User: Which surface of the bacterial large ribosomal subunit protein bL21 does this 76-residue minibinder cover?

Target: MYAIIETGGKQYRVSEGDILKVEKLNIADNETVTFDNVVLISDGDKVSCGNPYIAKATVTADVLKTEKGKKVLVFKKKMRKGYQRLRGHRQQHTSVKIKKISA

Starting binder: GSDEERLRKVNAIIRELKRSLRATKAEPGNSARKRKNILILTLIIKILEENIKEGKDPKDILALARIYRRAALALQ

Predicted starting complex, target first:
């Protein structure tokens, strides 16, 4: 059994018990996260596809670690010109352990 | 018009998915992974083609097609 979830603009194939790195989640270590954007679930001989996401489907995971760096760059208050400025090296990842895939 | 362009992009994605389906069918053996991937690829192609046939908004079809293309890549 696995699911494909979408978070941070990226998609991940996940199974229960998997440990993976996703885009930063802003969730404290040792907290639980719930992913609601489930594109599909494959379970035995059943396949369910969302249009684009499966209603009522979730994937829960435990946050193991978030690596932080100087990432978010300035946004904002000095930029009243109607443009968005999000620059710099903000590659950050959150490691999660997949707990349960529910449909 | 721009809807025509969106539908051209949708059809290009469908062709890409159909190529992936054919490649999967041509793999030797009949593993559970192969069978499931055939099922998934067949289903998402069918959904996209039905949306076109039903005349749904090309913006929505293109958004869906892009999600399905990424999901298909994640199967690999």
């Amino acid at each position: 059994m696995y699911a494909i979830i979408e978070t941070g603009g990226k998609q991940y194939r996940v199974s229960e018990g998997d440990i993976l790195k996703v885009e930063k989640l802003n969730i404290a270590d040792n907290e639980t996260v719930t992913f609601d954007n489930v594109v599909l679930i494959s379970d035995g001989d059943k396949v369910s596809c969302g249009n684009p996401y499966i209603a009522k489907a979730t994937v829960t995971a435990d946050v193991l670690k978030t690596e932080k760096g100087k990432k978010v760059l300035v946004f904002k208050k000095k930029m009243r010109k109607g443009y968005q400025r999000l620059r710099g090296h903000r590659q950050q990842h959150t490691s999660v352990k997949i707990k349960k895939i529910s449909a | 018009g721009s809807d025509e362009e969106r539908l051209r992009k949708v059809n290009a994605i469908i062709r890409e998915l159909k190529r992936s389906l054919r490649a999967t069918k041509a793999e030797p053996g009949n593993s559970a992974r192969k069978r499931k991937n055939i099922l998934i690829l067949t289903l998402i192609i069918k959904i996209l083609e039905e949306n076109i046939k039903e005349g749904k908004d090309p913006k929505d079809i293109l958004a869906l097609a892009r999600i399905y293309r990424r999901a298909a890549l994640a199967l690999q």

Advisor: It covers a patch of strands and adjoining loops. The target's strands present nonpolar I4, V39, L40, V47 and C49, along with Y2, E6, Q11, R13 and S42, while its loops supply G44, D45 and the stretch from G50 to Y53. The binder lays helices 2 and 3 against this patch. Every structure and binding effect discussed here is computed rather than measured.

User: Take the starting binder as the working design. What happens to affinity when I47→W and R70→K are introduced?

Advisor: Predicted affinity falls. Binder I47, on helix 2, only grazes target C49, while R70, on helix 3, rests against target Q11. The variant has no reliable modelled pose, and the loss cannot be assigned to either mutation alone.

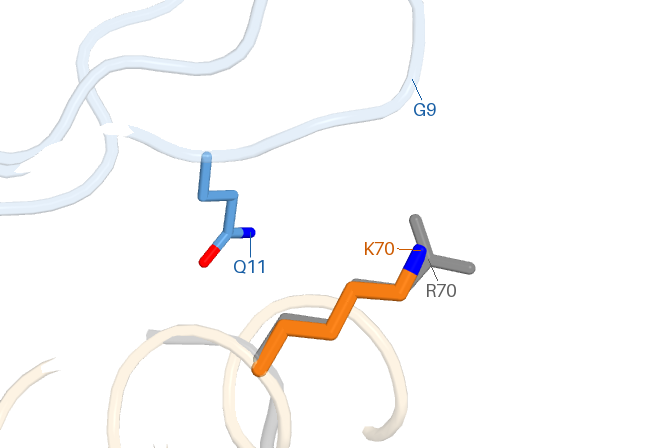
Binder R70→K near target G9 and Q11, with the old side chain gray, the new one orange and target residues blue. Each close-up shows one of several predicted models, with close polar atoms joined by dashes; the text goes by what most predictions agree on, which may be fewer bonds.

User: What happens to binding if we go with I67→K?

Advisor: Predicted binding gets much weaker. Binder I67, on helix 3, lies against target V39 and P52, and its backbone hydrogen-bonds to target Q11. Lysine's placement is uncertain, but it may give up that nonpolar fit without gaining enough in return.

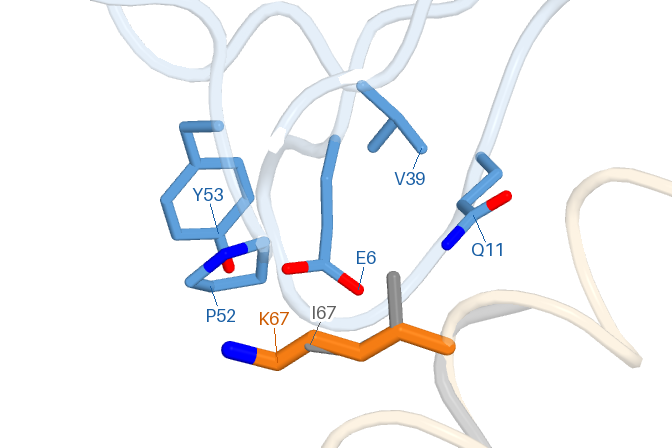
Binder I67→K, laid onto the earlier design's pose, with target E6, Q11, V39, P52 and Y53.

User: Is binding preserved, improved or reduced following A71→S?

Advisor: It is predicted to be preserved. Binder A71, on helix 3, sits against target I4 and hydrogen-bonds through its backbone to target Q11. Serine, also small, keeps these contacts and adds a side-chain hydrogen bond to Q11. That brings no clear benefit, so alanine stays.

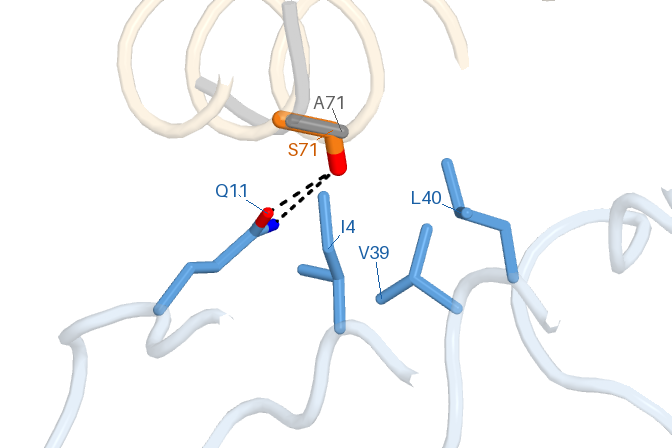
Binder A71→S beside target I4, Q11, V39 and L40.

User: How does the variant with I44→A and L64→M compare with the working design?

Advisor: It is expected to underperform. Binder I44, on helix 2, brushes target C49, and L64, on helix 3, leans on the target loop at N51 and P52. Shortening one side chain and making the other more flexible could loosen the fit, though there is no dependable pose to confirm it.

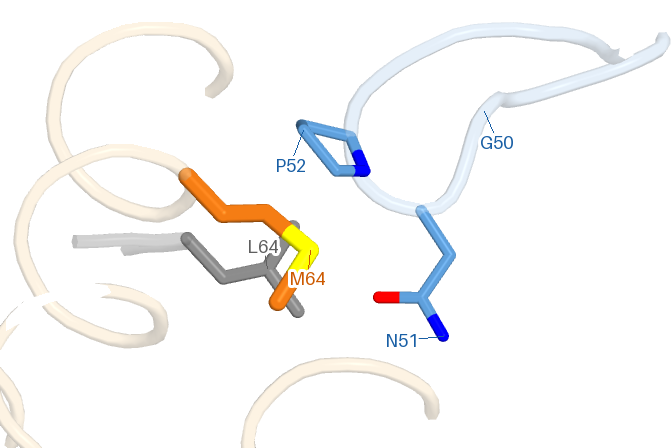
Binder L64→M beside target G50, N51 and P52.

User: What happens to affinity with L64→F alone?

Advisor: Computed affinity falls. Phenylalanine is hydrophobic too, so the shape of leucine probably matters against target N51 and P52. A rigid ring may suit that loop less well, although its position is unresolved.

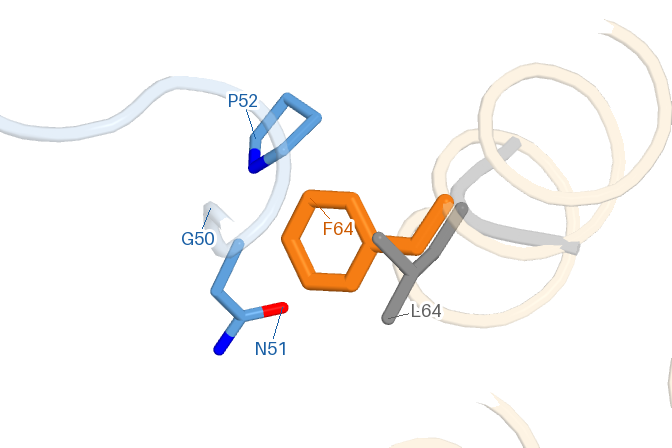
Binder L64→F beside target G50, N51 and P52.

User: And if we go with I67→Y?

Advisor: Modelled binding gets much weaker, and no trustworthy pose emerges. A broad aromatic ring may fit poorly where the compact, branched isoleucine meets target V39 and P52.

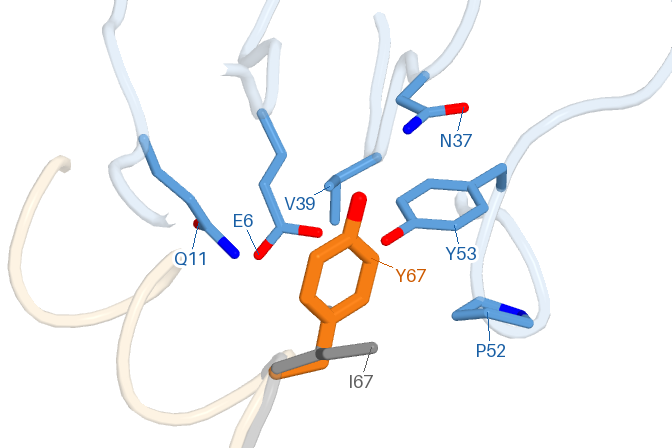
Binder I67→Y, laid onto the earlier design's pose, with target E6, Q11, V39, P52 and Y53.

User: Is binding preserved, improved or reduced following Y68→L and A71→L?

Advisor: It is sharply reduced in the prediction. Binder Y68, on helix 3, hydrogen-bonds to the backbone of target G50, which a leucine side chain cannot do. Leucine at 71 may also crowd target I4 and Q11. The new arrangement is uncertain, and either mutation could be responsible.

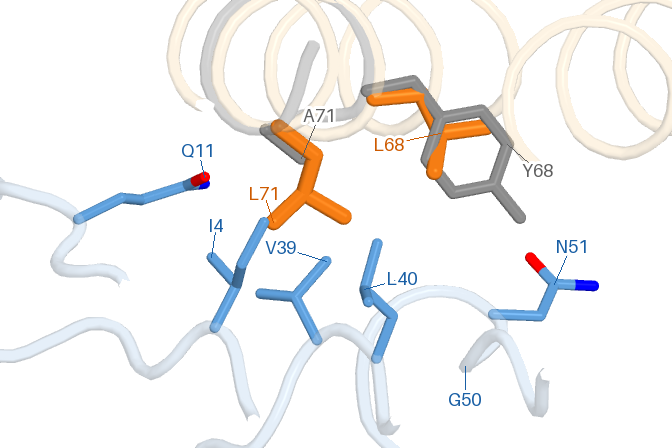
Binder Y68→L and A71→L, laid onto the earlier design's pose, with target I4, Q11, V39, L40, G50 and N51.

User: Evaluate I47→F with Y68→Q against the working design.

Advisor: This variant is expected to underperform badly. An aromatic ring replaces binder I47 near target C49, and the tyrosine that reaches target G50 is removed. Glutamine can form hydrogen bonds but may be too short here, an inference that lacks both a settled pose and a separate test.

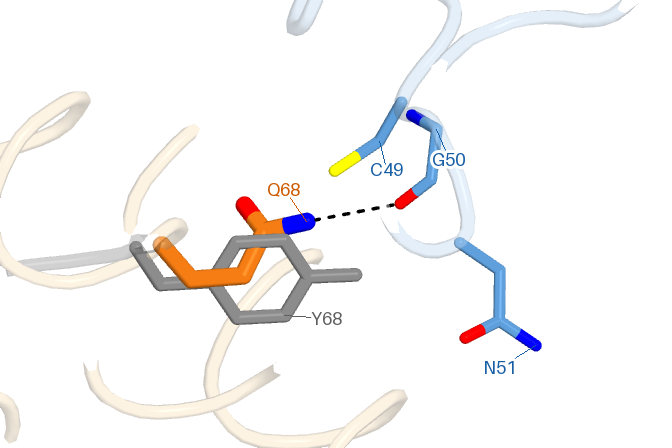
Binder Y68→Q beside target C49, G50 and N51.

User: What happens to affinity when L39→N and A71→Q are introduced?

Advisor: Predicted affinity falls. Binder L39, on helix 2, lightly touches target D45 and V47. Asparagine makes that position polar, while glutamine needs more room than alanine beside target I4. Either could hurt, and their new contacts cannot be read reliably.

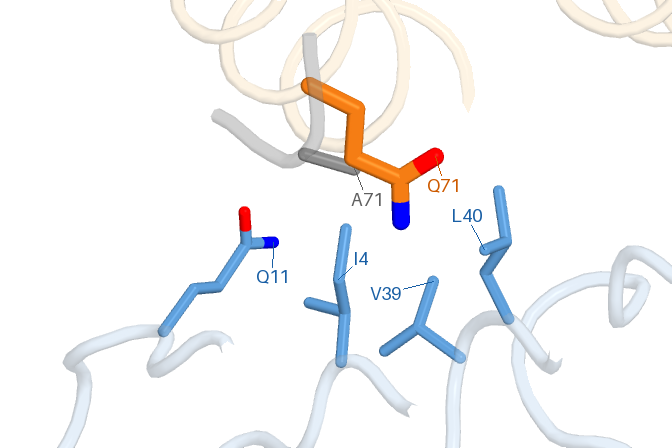
Binder A71→Q beside target I4, Q11, V39 and L40.

User: What happens to binding with R33→V and L39→F?

Advisor: It is predicted to weaken. Binder R33, on helix 2, holds a positive charge near target R13, so valine should remove a repulsion. Perhaps valine's low helix propensity, or phenylalanine's bulk near target D45 and V47, outweighs that relief. The pose is too uncertain to tell.

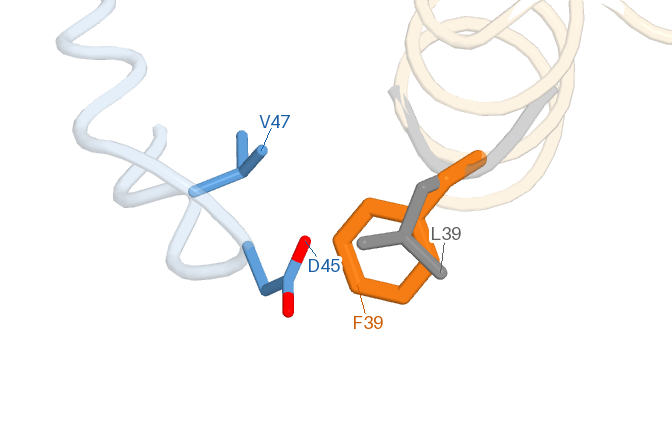
Binder L39→F beside target D45 and V47.

User: Is binding preserved, improved or reduced following K36→E?

Advisor: Predicted binding is improved. Binder K36, on helix 2, touches target G44 and hydrogen-bonds to its backbone. Glutamate also bonds to that backbone, settles against target Y2 and S42, and gains a hydrogen bond to S42. A carboxylate is a good acceptor for a serine hydroxyl, which plausibly explains the gain. K36→E enters the working design.

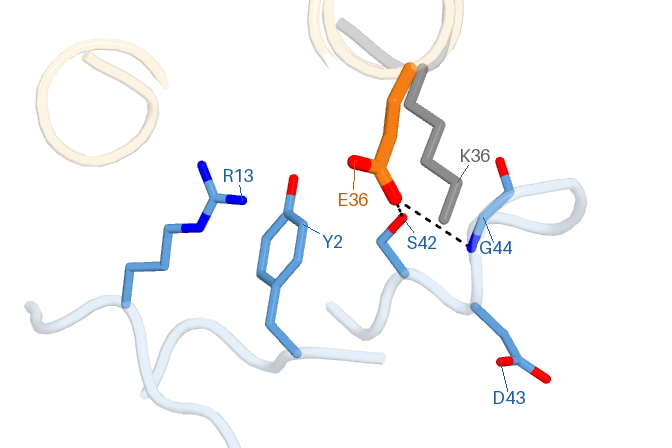
Binder K36→E among target Y2, R13, S42, D43 and G44.

User: How do E36→T and A71→H fare against that design?

Advisor: They are predicted to fare far worse. Threonine is probably too short to reproduce glutamate's bonds to target S42 and G44, and histidine puts a ring where alanine meets target I4. Neither can be placed with confidence, so their shares of the loss are unknown.

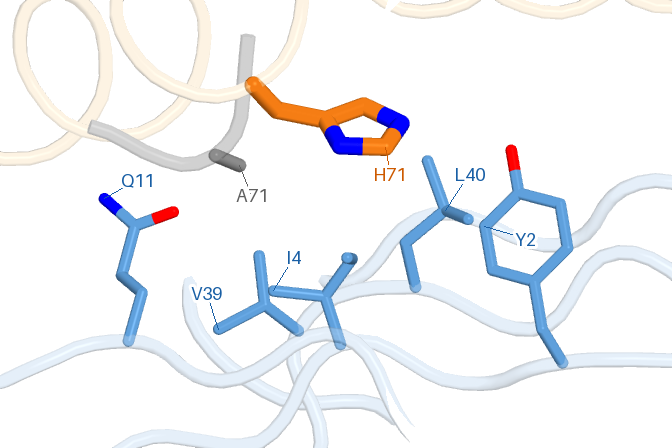
Binder A71→H beside target Y2, I4, Q11, V39 and L40.

User: What happens to affinity when R33→E and I67→R are introduced?

Advisor: Computed affinity rises, and both mutations join the working design. Binder E33 makes no lasting target contact, but the like-charge pairing with target R13 is gone. Binder R67 keeps the contact with target V39 and the backbone bond to Q11. It leaves target P52 to lie against E6 and Y53, forming a salt bridge with E6 and a hydrogen bond to Y53. Arginine's reach and branched polar tip may achieve what lysine does not, though this variant isolates neither mutation.

Elsewhere, binder I47 now rests on target N51, and the binder's own N51 hydrogen-bonds to that same residue. Binder E36 loses its bond to target G44, and binder A71 its packing against target I4.

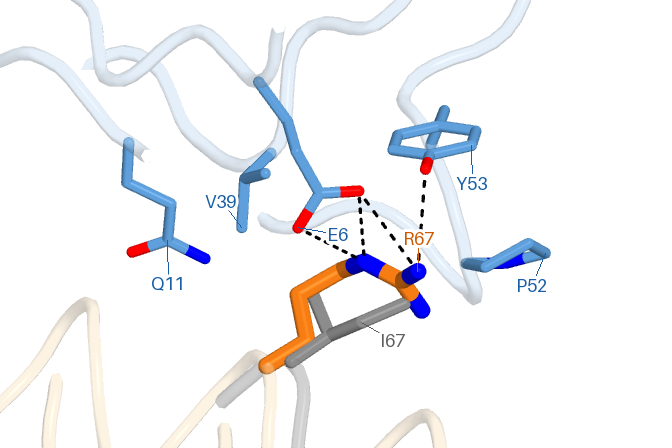
Binder I67→R among target E6, Q11, V39, P52 and Y53.

User: What happens to binding if we go with Y68→R?

Advisor: Predicted binding gets much weaker, and here the loss belongs to position 68 alone. Arginine can donate hydrogen bonds, yet it yields no convincing pose. Tyrosine's rigid ring probably matters for holding its hydroxyl at the backbone of target G50.

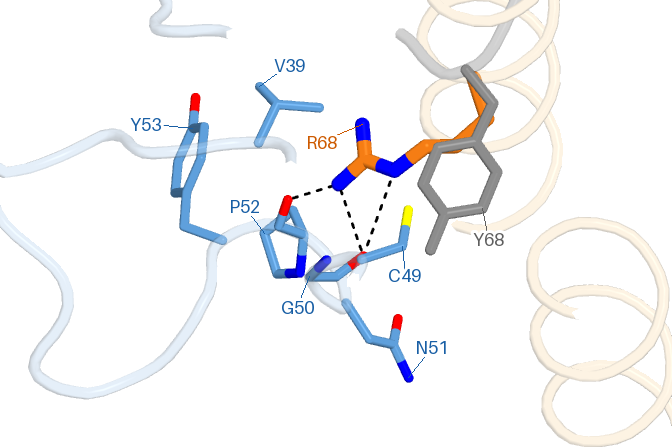
Binder Y68→R near target V39, C49, G50, N51, P52 and Y53.

User: Is binding preserved, improved or reduced following L39→M and Y68→E?

Advisor: It is predicted to be greatly reduced. Binder L39 has only glancing contact with target D45 and V47, whereas a charged glutamate at 68 cannot donate a hydrogen bond to target G50. The result fits the other tyrosine replacements, although the geometry is unclear and methionine may contribute.

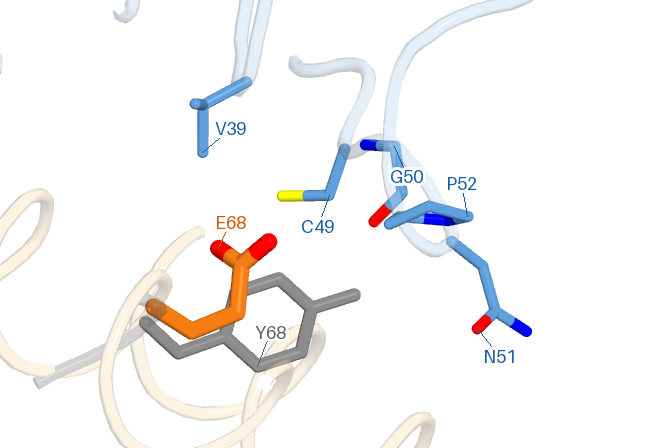
Binder Y68→E, laid onto the earlier design's pose, with target V39, C49, G50, N51 and P52.

User: Evaluate A74→L with L75→I against the working design.

Advisor: This variant is expected to outperform it. Near the end of helix 3, binder A74 scarcely reaches target I4 and R13, and L75 only skims target Y2. The new L74 nestles against target I4, Q11 and Y12, with its backbone hydrogen-bonded to R13, while I75 presses on Y2. Binder E36 regains its bond to target G44, binder A71 returns to target I4, and binder L39 closes on target V47. Fuller coverage of the strands likely explains the gain, and the mutations are carried forward together.

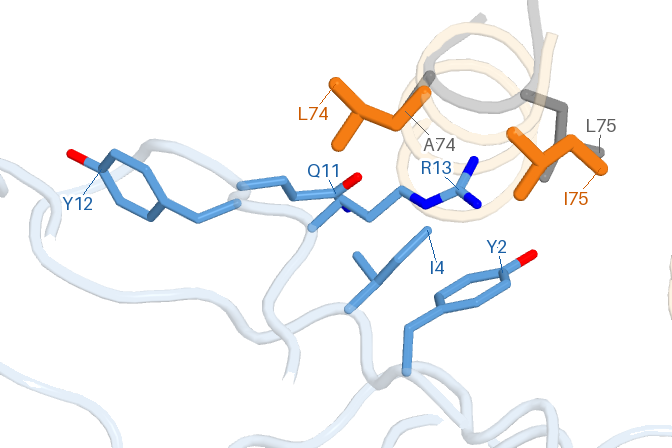
Binder A74→L and L75→I beside target Y2, I4, Q11, Y12 and R13.

User: What happens to affinity when L43→I and R70→N are introduced?

Advisor: Predicted affinity holds steady. Binder L43, on helix 2, contacts target C49, and isoleucine adds V47. Binder R70 by now forms a salt bridge with target E6, which asparagine trades for a faint touch on Q11. The effects may cancel or both be small, and neither mutation is kept.

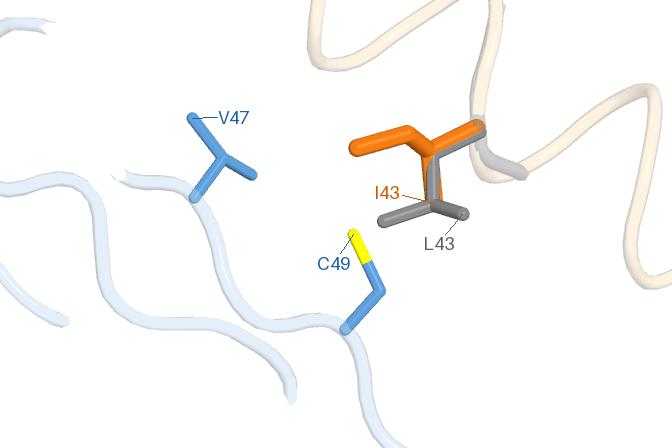
Binder L43→I beside target V47 and C49.

User: What happens to binding if we go with L43→F?

Advisor: Predicted binding is roughly unchanged. Phenylalanine reaches target V47 as well as C49, so there seems to be room for a larger hydrophobic group but no clear reward. Leucine stays.

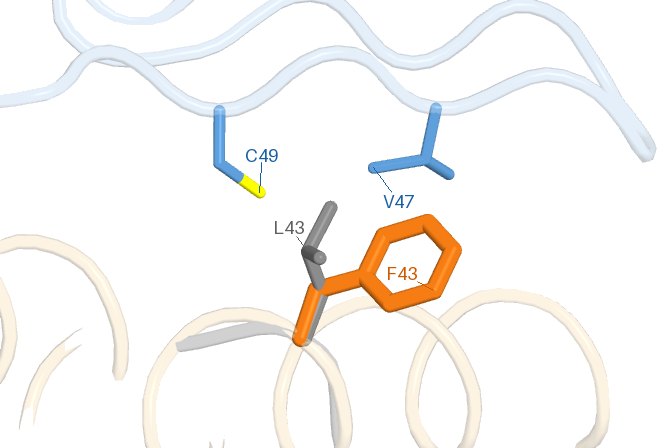
Binder L43→F beside target V47 and C49.

User: Which design is best overall?

Advisor: It is the one carrying R33→E, K36→E, I67→R, A74→L and L75→I. It is predicted to bind far better than the start, with a confidently modelled interface.

Final binder: GSDEERLRKVNAIIRELKRSLRATKAEPGNSAEKRENILILTLIIKILEENIKEGKDPKDILALARRYRRAALLIQ

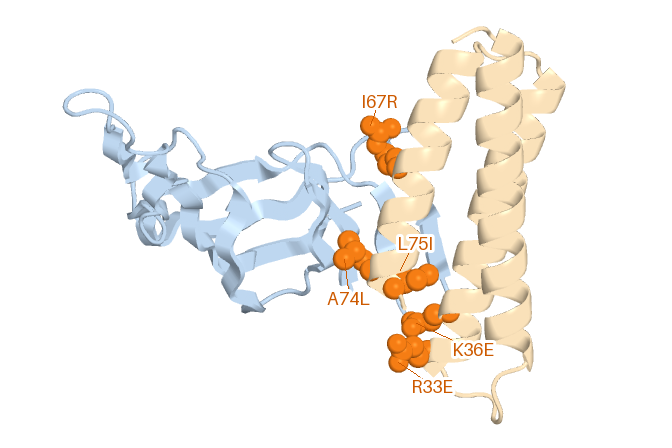
The whole final complex, with the target pale blue, the binder pale orange and side chains that differ from the start as orange spheres.

User: What does this target want from a binder?

Advisor: On helix 2, the predictions favor hydrophobic side chains at 39, 40, 43 and 44 over target L40, V47 and C49, with some freedom of shape at 43. At one end of this strip, glutamate at 36 bonds to target S42 and G44. At the other, binder I47 and N51 meet target N51.

On helix 3, they favor leucine at 64 against target N51 and P52, tyrosine at 68 for the target's G50 backbone, and alanine or serine at 71 beside target I4 and Q11. Arginine at 67 joins binder R70 in pairing with target E6, and is favored together with glutamate at 33, which removes a positive charge near target R13. Leucine at 74 and isoleucine at 75, also favored as a pair, cover target I4, Y12 and Y2.

The predictions argue against replacing binder Y68, and against phenylalanine at 64 or lysine or tyrosine at 67. Bulky residues at 71 and aromatic rings at 47 also look unfavorable, though that evidence comes only from paired mutations.